# A minibinder along the strand edge of SycN

The starting design is a 63-residue minibinder that lays its β-sheet against SycN, a type III secretion chaperone from Alcaligenaceae. All structures and binding outcomes here are computational predictions, not experimental measurements.

Target sequence: MSSPAAILQQFGEAAGIAGLRFDARGQAVFRTMPGRLLGVEQADREMLVYAALPVRYDSSDWLLRACKRAHHSRLGDWPVQPALREYDGIPHLLALVRLDERDFTETRLRQTLEYLSQWLDALDSEP

Starting binder: MSEARFEFGGKKYILEIEKEDDEYYIYIYDDETNELLKSSVVEELHGIIIFNDDGTIKADFFI

Predicted complex (target, then binder):
């Protein structure tokens, strides 16, 4: 079984991101083309995988909209959790899933990030 | 019943979640004025995470 670090590196090489690795806190935050902010974090025996959408203001509204979408859009094994985080002082809404470390493969990581990115695109396009 | 105070985008909030009759009621208050800012109800809630600026988890409402 490949380590989470090796899997992240494999994903980065396939995605054209040189030197993709976890930082000292076990986090990797990066962008792929065309610029969606993505992240992976090691937390005990789980891997937190997420995509982020910048929100200018009205963060409470974005959070509740995300909660309502998560209610309607659950895929059986991968429930989406809304999250809030700032990057460079800019508030972001995150769509996050928790993967068991044993499910953390290059293929599963790629699929998860694509799903979360599309999930945020759909949320952002709602009236 | 779960409740947490957090700061986000320079504003302080109170997030309150109540489960009642197989539904989850979500309330977000302005922590400084105690005014209800937003509320919603959902039939399923898989959790909400609030991160600190340094990327550590401030609150984790896993339900």
């Amino acid at each position: 079984m490949s380590s989470p670090a090796a899997i992240l590196q494999q994903f980065g090489e396939a995605a054209g991101i040189a030197g993709l690795r976890f930082d000292a806190r076990g986090q990797a935050v990066f962008r792929t083309m065309p610029g969606r902010l993505l992240g992976v974090e090691q937390a005990d025996r789980e891997m937190l995988v997420y995509a982020a959408l910048p929100v200018r203001y009205d963060s409470s509204d974005w959070l509740l909209r995300a909660c309502k979408r998560a209610h309607h859009s659950r895929l059986g094994d991968w429930p989406v959790q809304p999250a809030l985080r700032e990057y460079d002082g800019i508030p972001h809404l995150l769509a996050l899933v928790r993967l068991d470390e044993r499910d953390f493969t290059e293929t599963r990581l790629r699929q998860t990030l694509e799903y979360l990115s599309q999930w945020l695109d759909a949320l952002d396009s709602e009236p | 019943m779960s409740e947490a105070r957090f700061e986000f985008g320079g504003k302080k909030y109170i997030l309150e979640i109540e489960k009642e009759d197989d539904e989850y009621y979500i309330y977000i208050y302005d922590d400084e004025t105690n005014e209800l800012l937003k509320s919603s109800v959902v039939e399923e809630l898989h959790g909400i995470i609030i991160f600190n600026d340094d990327g550590t988890i401030k609150a984790d409402f896993f339900i």

The binder's fifth strand pairs with a target strand, through backbone hydrogen bonds from I49 and F51 to target P82 and L84. Next to it, binder I26, I28, K38, S40 and I48 cover a helical face that includes target L64 and C67, while binder F8 nestles among target L84, P91 and their neighbors. Each round makes substitutions in the parent sequence, meaning the best binder so far.

## The paired strand and its surroundings

Round 1 tries G9N+F51Q. The backbone of G9 hydrogen-bonds to target E86, and the F51 ring lies against target A83, R85, L94 and L96. The pair ranks worse. The binder cannot be placed reliably, so there are no new contacts to read, and either the lost ring or the lost glycine flexibility could be responsible.

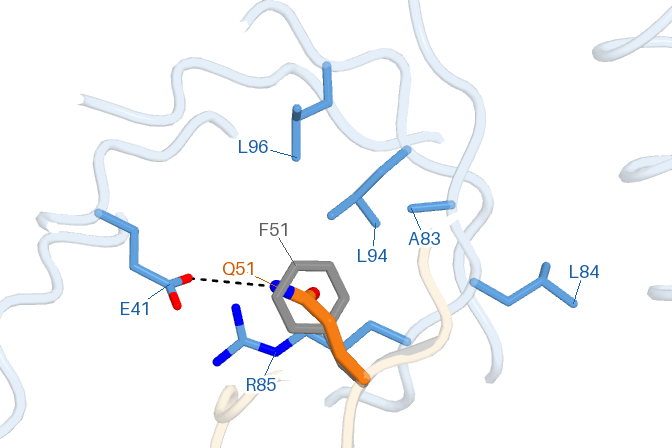
F51Q near target A83, R85, L94 and L96, with the old side chain in gray, the new one in orange and target residues in blue. Here and below, any dashes link polar atoms that lie close in one sampled model; a bond that most other predictions lack is treated as absent in the text.

Round 2 makes F51Y alone, adding a hydroxyl to that same ring. This is predicted to stabilize the complex, and it enters the parent sequence. The tyrosine leaves target L94 and L96 and hydrogen-bonds to target E41, keeping the strand pairing and the contacts with A83 and R85. A polar tip that reaches the carboxylate seems worth more than the leucine contacts.

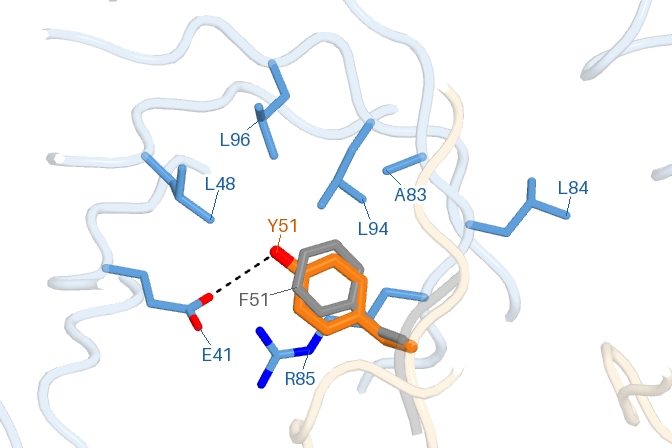
F51Y with target E41, A83, R85, L94 and L96.

Round 3 moves to the fourth strand with K38S+S40E. Both original residues touch target L64, and K38 also meets target S60 and forms a salt bridge with D61. The ranking hardly moves, so the parent sequence stays. S38 hydrogen-bonds to target D61 and E40 pairs with target K68, so one salt bridge may simply replace another.

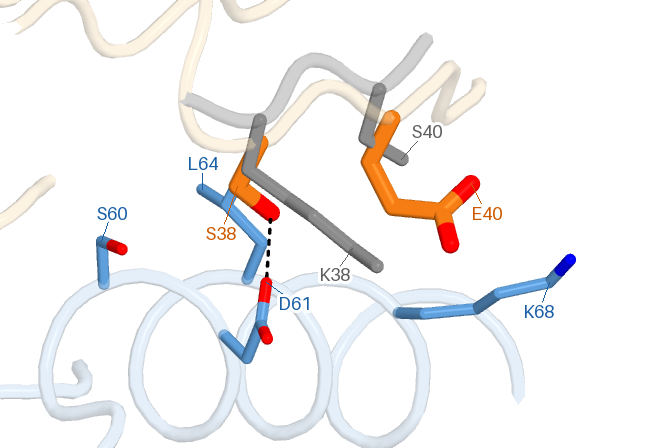
K38S+S40E facing target S60, D61, L64 and K68.

In round 4, E7R+I63N alters a glutamate that grazes target E86 and a terminal isoleucine with no lasting contact. The predicted effect is positive, and both are carried forward. Neither new side chain holds on to the target in this model, so the contacts do not explain the gain.

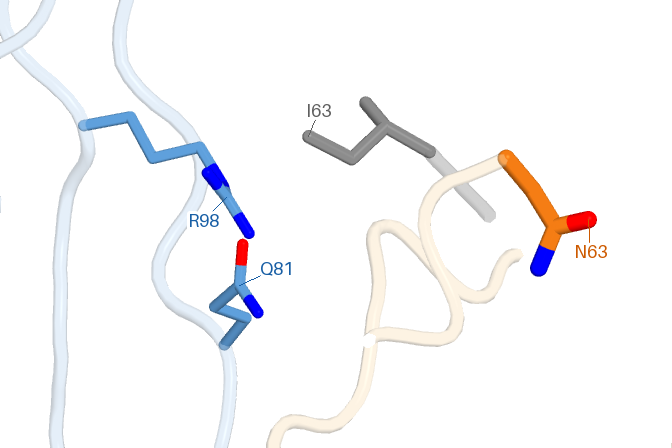
I63N near target Q81 and R98.

Round 5 is the reversion Y51F, at the tyrosine that bonds to target E41 and leans on R85. The calculation disfavors it. Phenylalanine recovers target A83, L94 and L96 but loses E41, which again points to the hydroxyl as the useful feature.

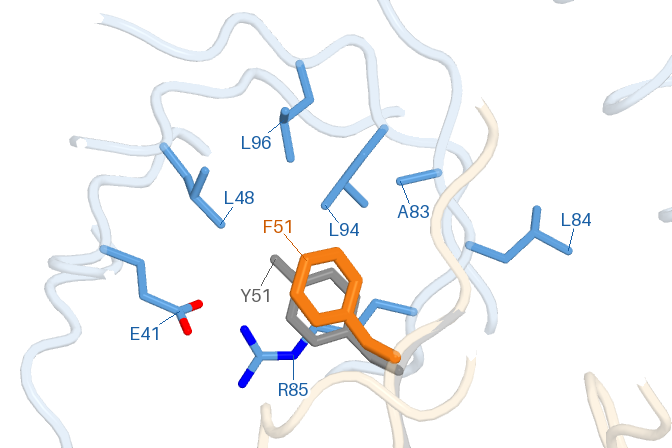
Y51F among target E41, A83, R85, L94 and L96.

Round 6 combines Y13F+K38N. Y13 only brushes target S59, while K38 holds its salt bridge to target D61. The pair is predicted to be tolerated, without gain, and is not kept. F13 has no steady partner and N38 touches only target L64, suggesting that this salt bridge contributes little.

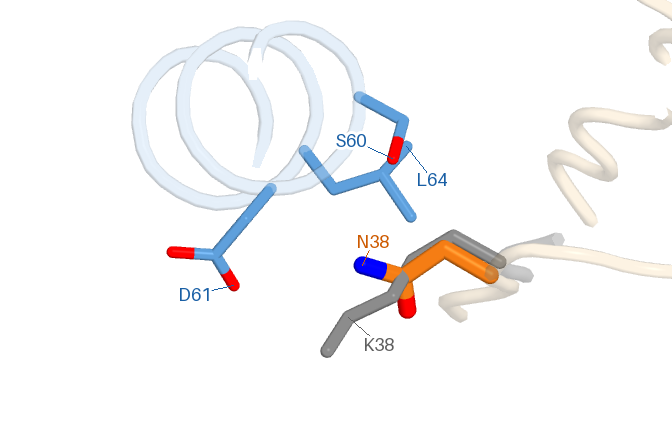
K38N beside target S60, D61 and L64.

Round 7, Y51H+D53Q, replaces the tyrosine bonded to target E41 and a loop aspartate close to the similarly charged target E86. Together they are predicted to destabilize the complex. H51 keeps the strand pairing and the contact with target R85 but misses E41, and Q53 skims target E86. Losing the E41 bond probably outweighs any relief of repulsion, though the two effects are not separated.

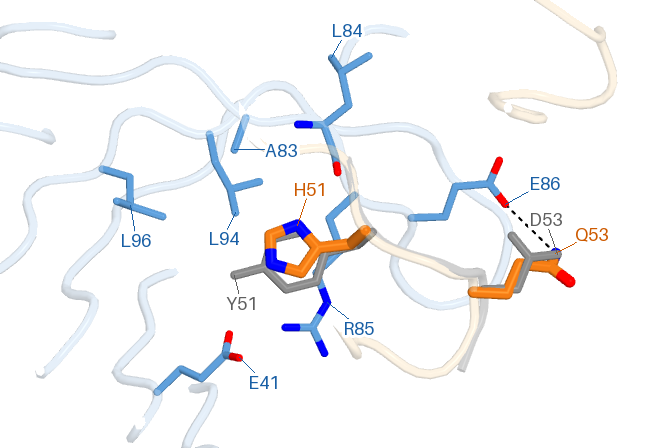
Y51H+D53Q with target E41, L84, R85 and E86.

Round 8 brings K38N+Y51D, changing the partners of target D61 and E41. It ranks far worse, and no dependable binding arrangement emerges. Because K38N is tolerated in round 6, suspicion falls on D51, which removes the ring and would put a negative charge near target E41.

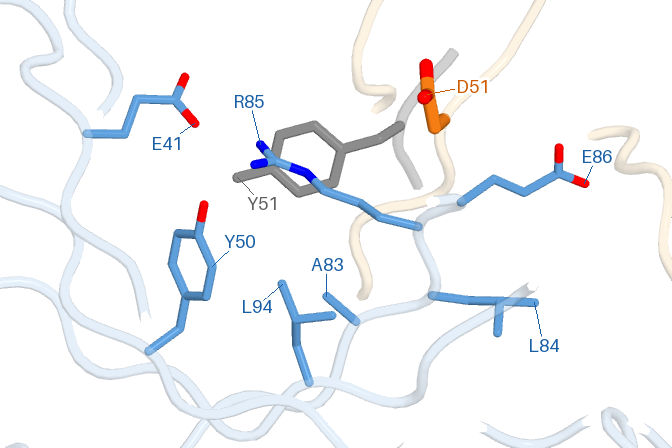
Y51D near target E41, A83, L84 and R85.

Round 9 tests F6Y+I49V. F6 rests on target L84, while I49 pairs with the target strand and touches its A83 and the nearby L96. The calculation favors this version, which becomes the parent sequence. Y6 still meets target L84, and V49 keeps the pairing and target A83 but gives up L96. Elsewhere, binder E44 picks up target H71. Valine suits a strand and may fit more easily here, but the contacts offer no clear cause.

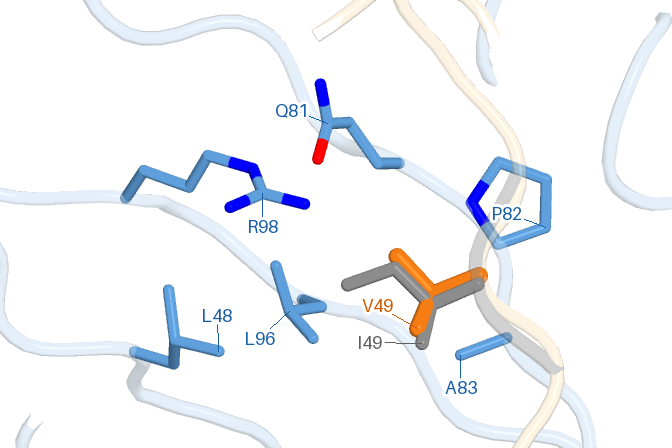
I49V beside target P82, A83 and L96.

## The first strand and the flanking loops

Round 10 introduces F8W+Y13H. F8 sits in a pocket that includes target V55, L84, R85, E86 and P91, and Y13 now hydrogen-bonds to target S59. The predicted effect is negative. W8 reaches target L93 but loses R85 and E86, and H13 no longer makes the S59 bond. The larger ring may fit less well, or the lost bond may matter.

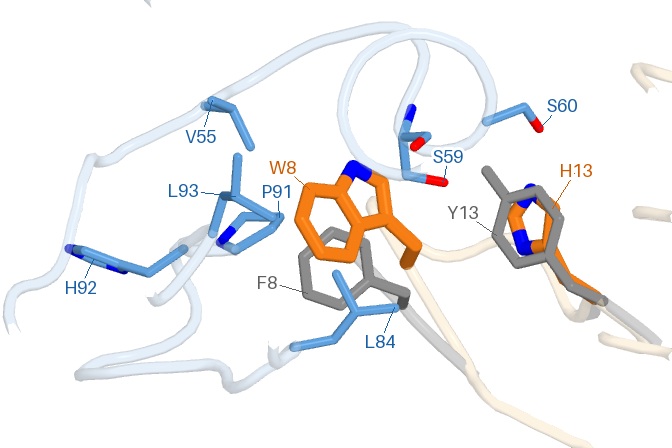
F8W+Y13H with target V55, S59, L84, P91, H92 and L93.

Round 11, Y6F+D53M, changes the ring on target L84 and the aspartate near target E86. The result is about level with the parent sequence, which stands. F6 keeps the same contact, and M53 scarcely reaches target E86. This hints that V49 matters more than Y6 in round 9, unless the methionine masks a loss.

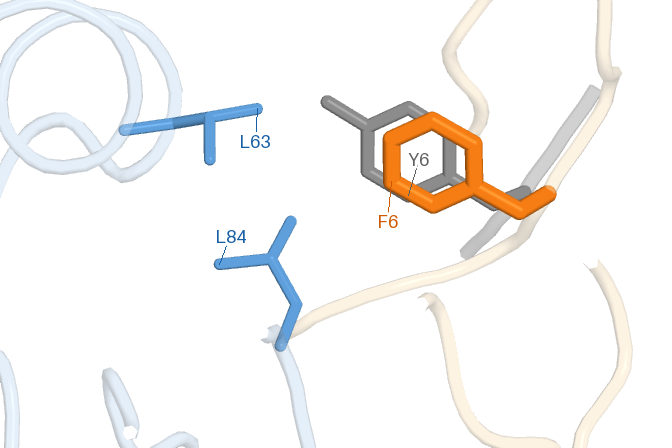
Y6F next to target L63 and L84.

Round 12 puts E44H+L45Y into the loop before the paired strand, where E44 touches target H71 and L45 touches target C67. The combination is predicted to be severely damaging. H44 stays against target H71 and makes a backbone hydrogen bond to it, but Y45 finds no stable contact. Binder H46 also loses its bond to target R74, and binder N63 its contact with target R98. The loop may be unable to seat the bulkier residues, although neither can be blamed alone.

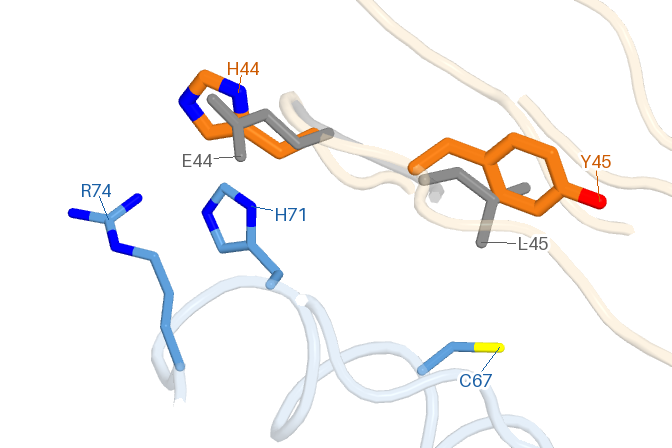
E44H+L45Y with target C67, H71 and R74.

Round 13 makes G55Y, at a loop glycine whose backbone hydrogen-bonds to target Q27. It ranks worse. The bond survives and the ring adds contact with target R85, so the cost may lie within the loop, where glycine allows backbone angles that tyrosine resists.

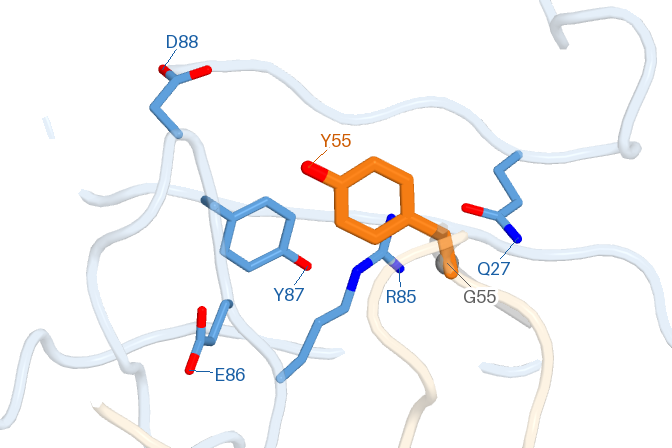
G55Y near target Q27, R85 and E86.

## Across the sheet, from strand edge to helical face

Round 14 pairs two reversions, Y51F+N63I. Y51 bonds to target E41, and in the current parent sequence N63 hydrogen-bonds to target R98. This variant is disfavored by the calculation. F51 returns to target L94 and L96 and I63 still touches target R98, but both side-chain hydrogen bonds are gone. Given round 5, Y51F could account for the drop, leaving the role of position 63 uncertain.

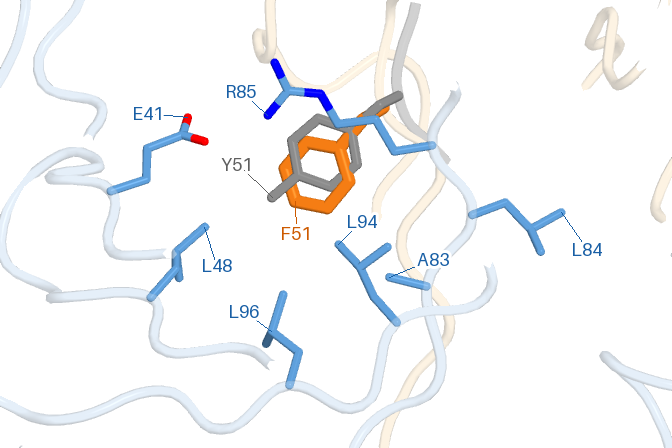
Y51F with target E41, R85, L94 and L96.

Round 15 tries K38A+D53K, replacing the lysine paired with target D61 and the aspartate beside target E86. The change is predicted to be advantageous, and both substitutions join the parent sequence. A38 keeps contact with target S60 and L64, while K53 only grazes target E86. Turning repulsion into loose attraction may help, since the uncharged replacements at 53 come with no net gain, but the alanine could also contribute.

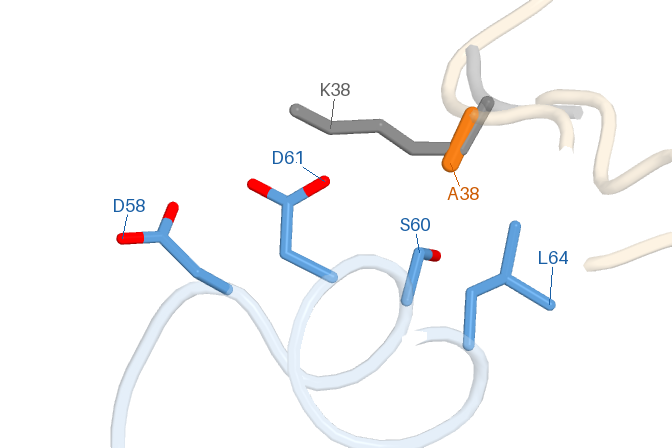
K38A facing target S60, D61 and L64.

Round 16 makes I48F+D54W. I48 lies against target L63 and C67, and D54 holds target R25 through a salt bridge and a backbone hydrogen bond. The pair is predicted to destabilize the complex greatly. F48 adds target P82, but W54 lets go of the target, and binder Y6, F8 and I26 lose their contacts with target L84, H92 and C67, respectively. Plausible causes are the lost charge pair and a larger ring wedging the sheet away.

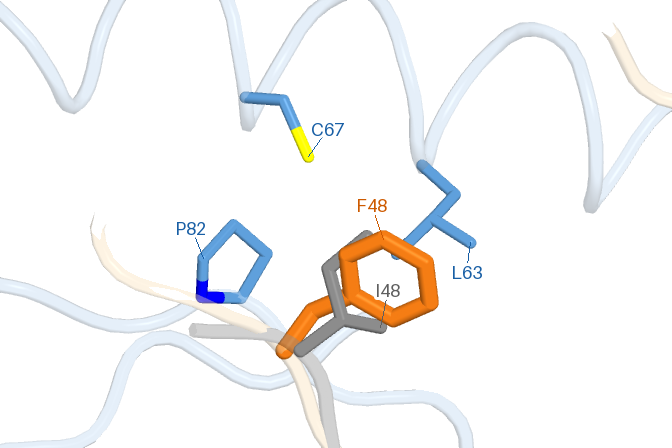
I48F against target L63, C67 and P82.

## The whole interface

The best design is the one from round 15. It carries F6Y+E7R+K38A+I49V+F51Y+D53K+I63N, ranks far better than the start and has a confidently predicted interface.

Final binder: MSEARYRFGGKKYILEIEKEDDEYYIYIYDDETNELLASSVVEELHGIVIYNKDGTIKADFFN

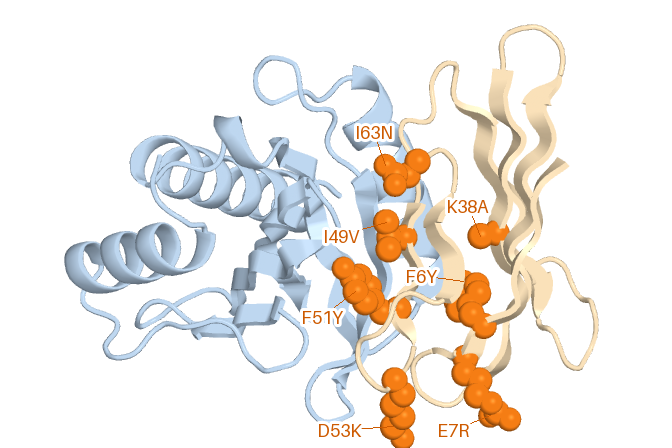
The final complex, with the target in pale blue, the binder in pale orange and side chains that differ from the start as orange spheres.

Against SycN, the predictions favor a binder strand that pairs with target P82 and L84 through positions 49 and 51. The clearest preference is for tyrosine at 51, with its ring on target R85 and its hydroxyl reaching E41. Valine suits position 49, though it is never tested alone. Around this strand, the best design keeps F8 in its pocket, an aromatic residue at 6 over target L84, and isoleucines at 26, 28 and 48 on the patch formed by target L63, L64 and C67.

At the rim, the favored design complements the target's charges, with aspartates at 54 and 60 paired to target R25 and R98, and lysine at 53 near target E86. Position 38 can be small and needs no salt bridge. The calculations argue against replacing binder Y51 or putting a large ring in place of G55. On the weaker evidence of paired substitutions, they also discourage larger aromatic side chains at binder positions 8, 44, 45, 48 and 54.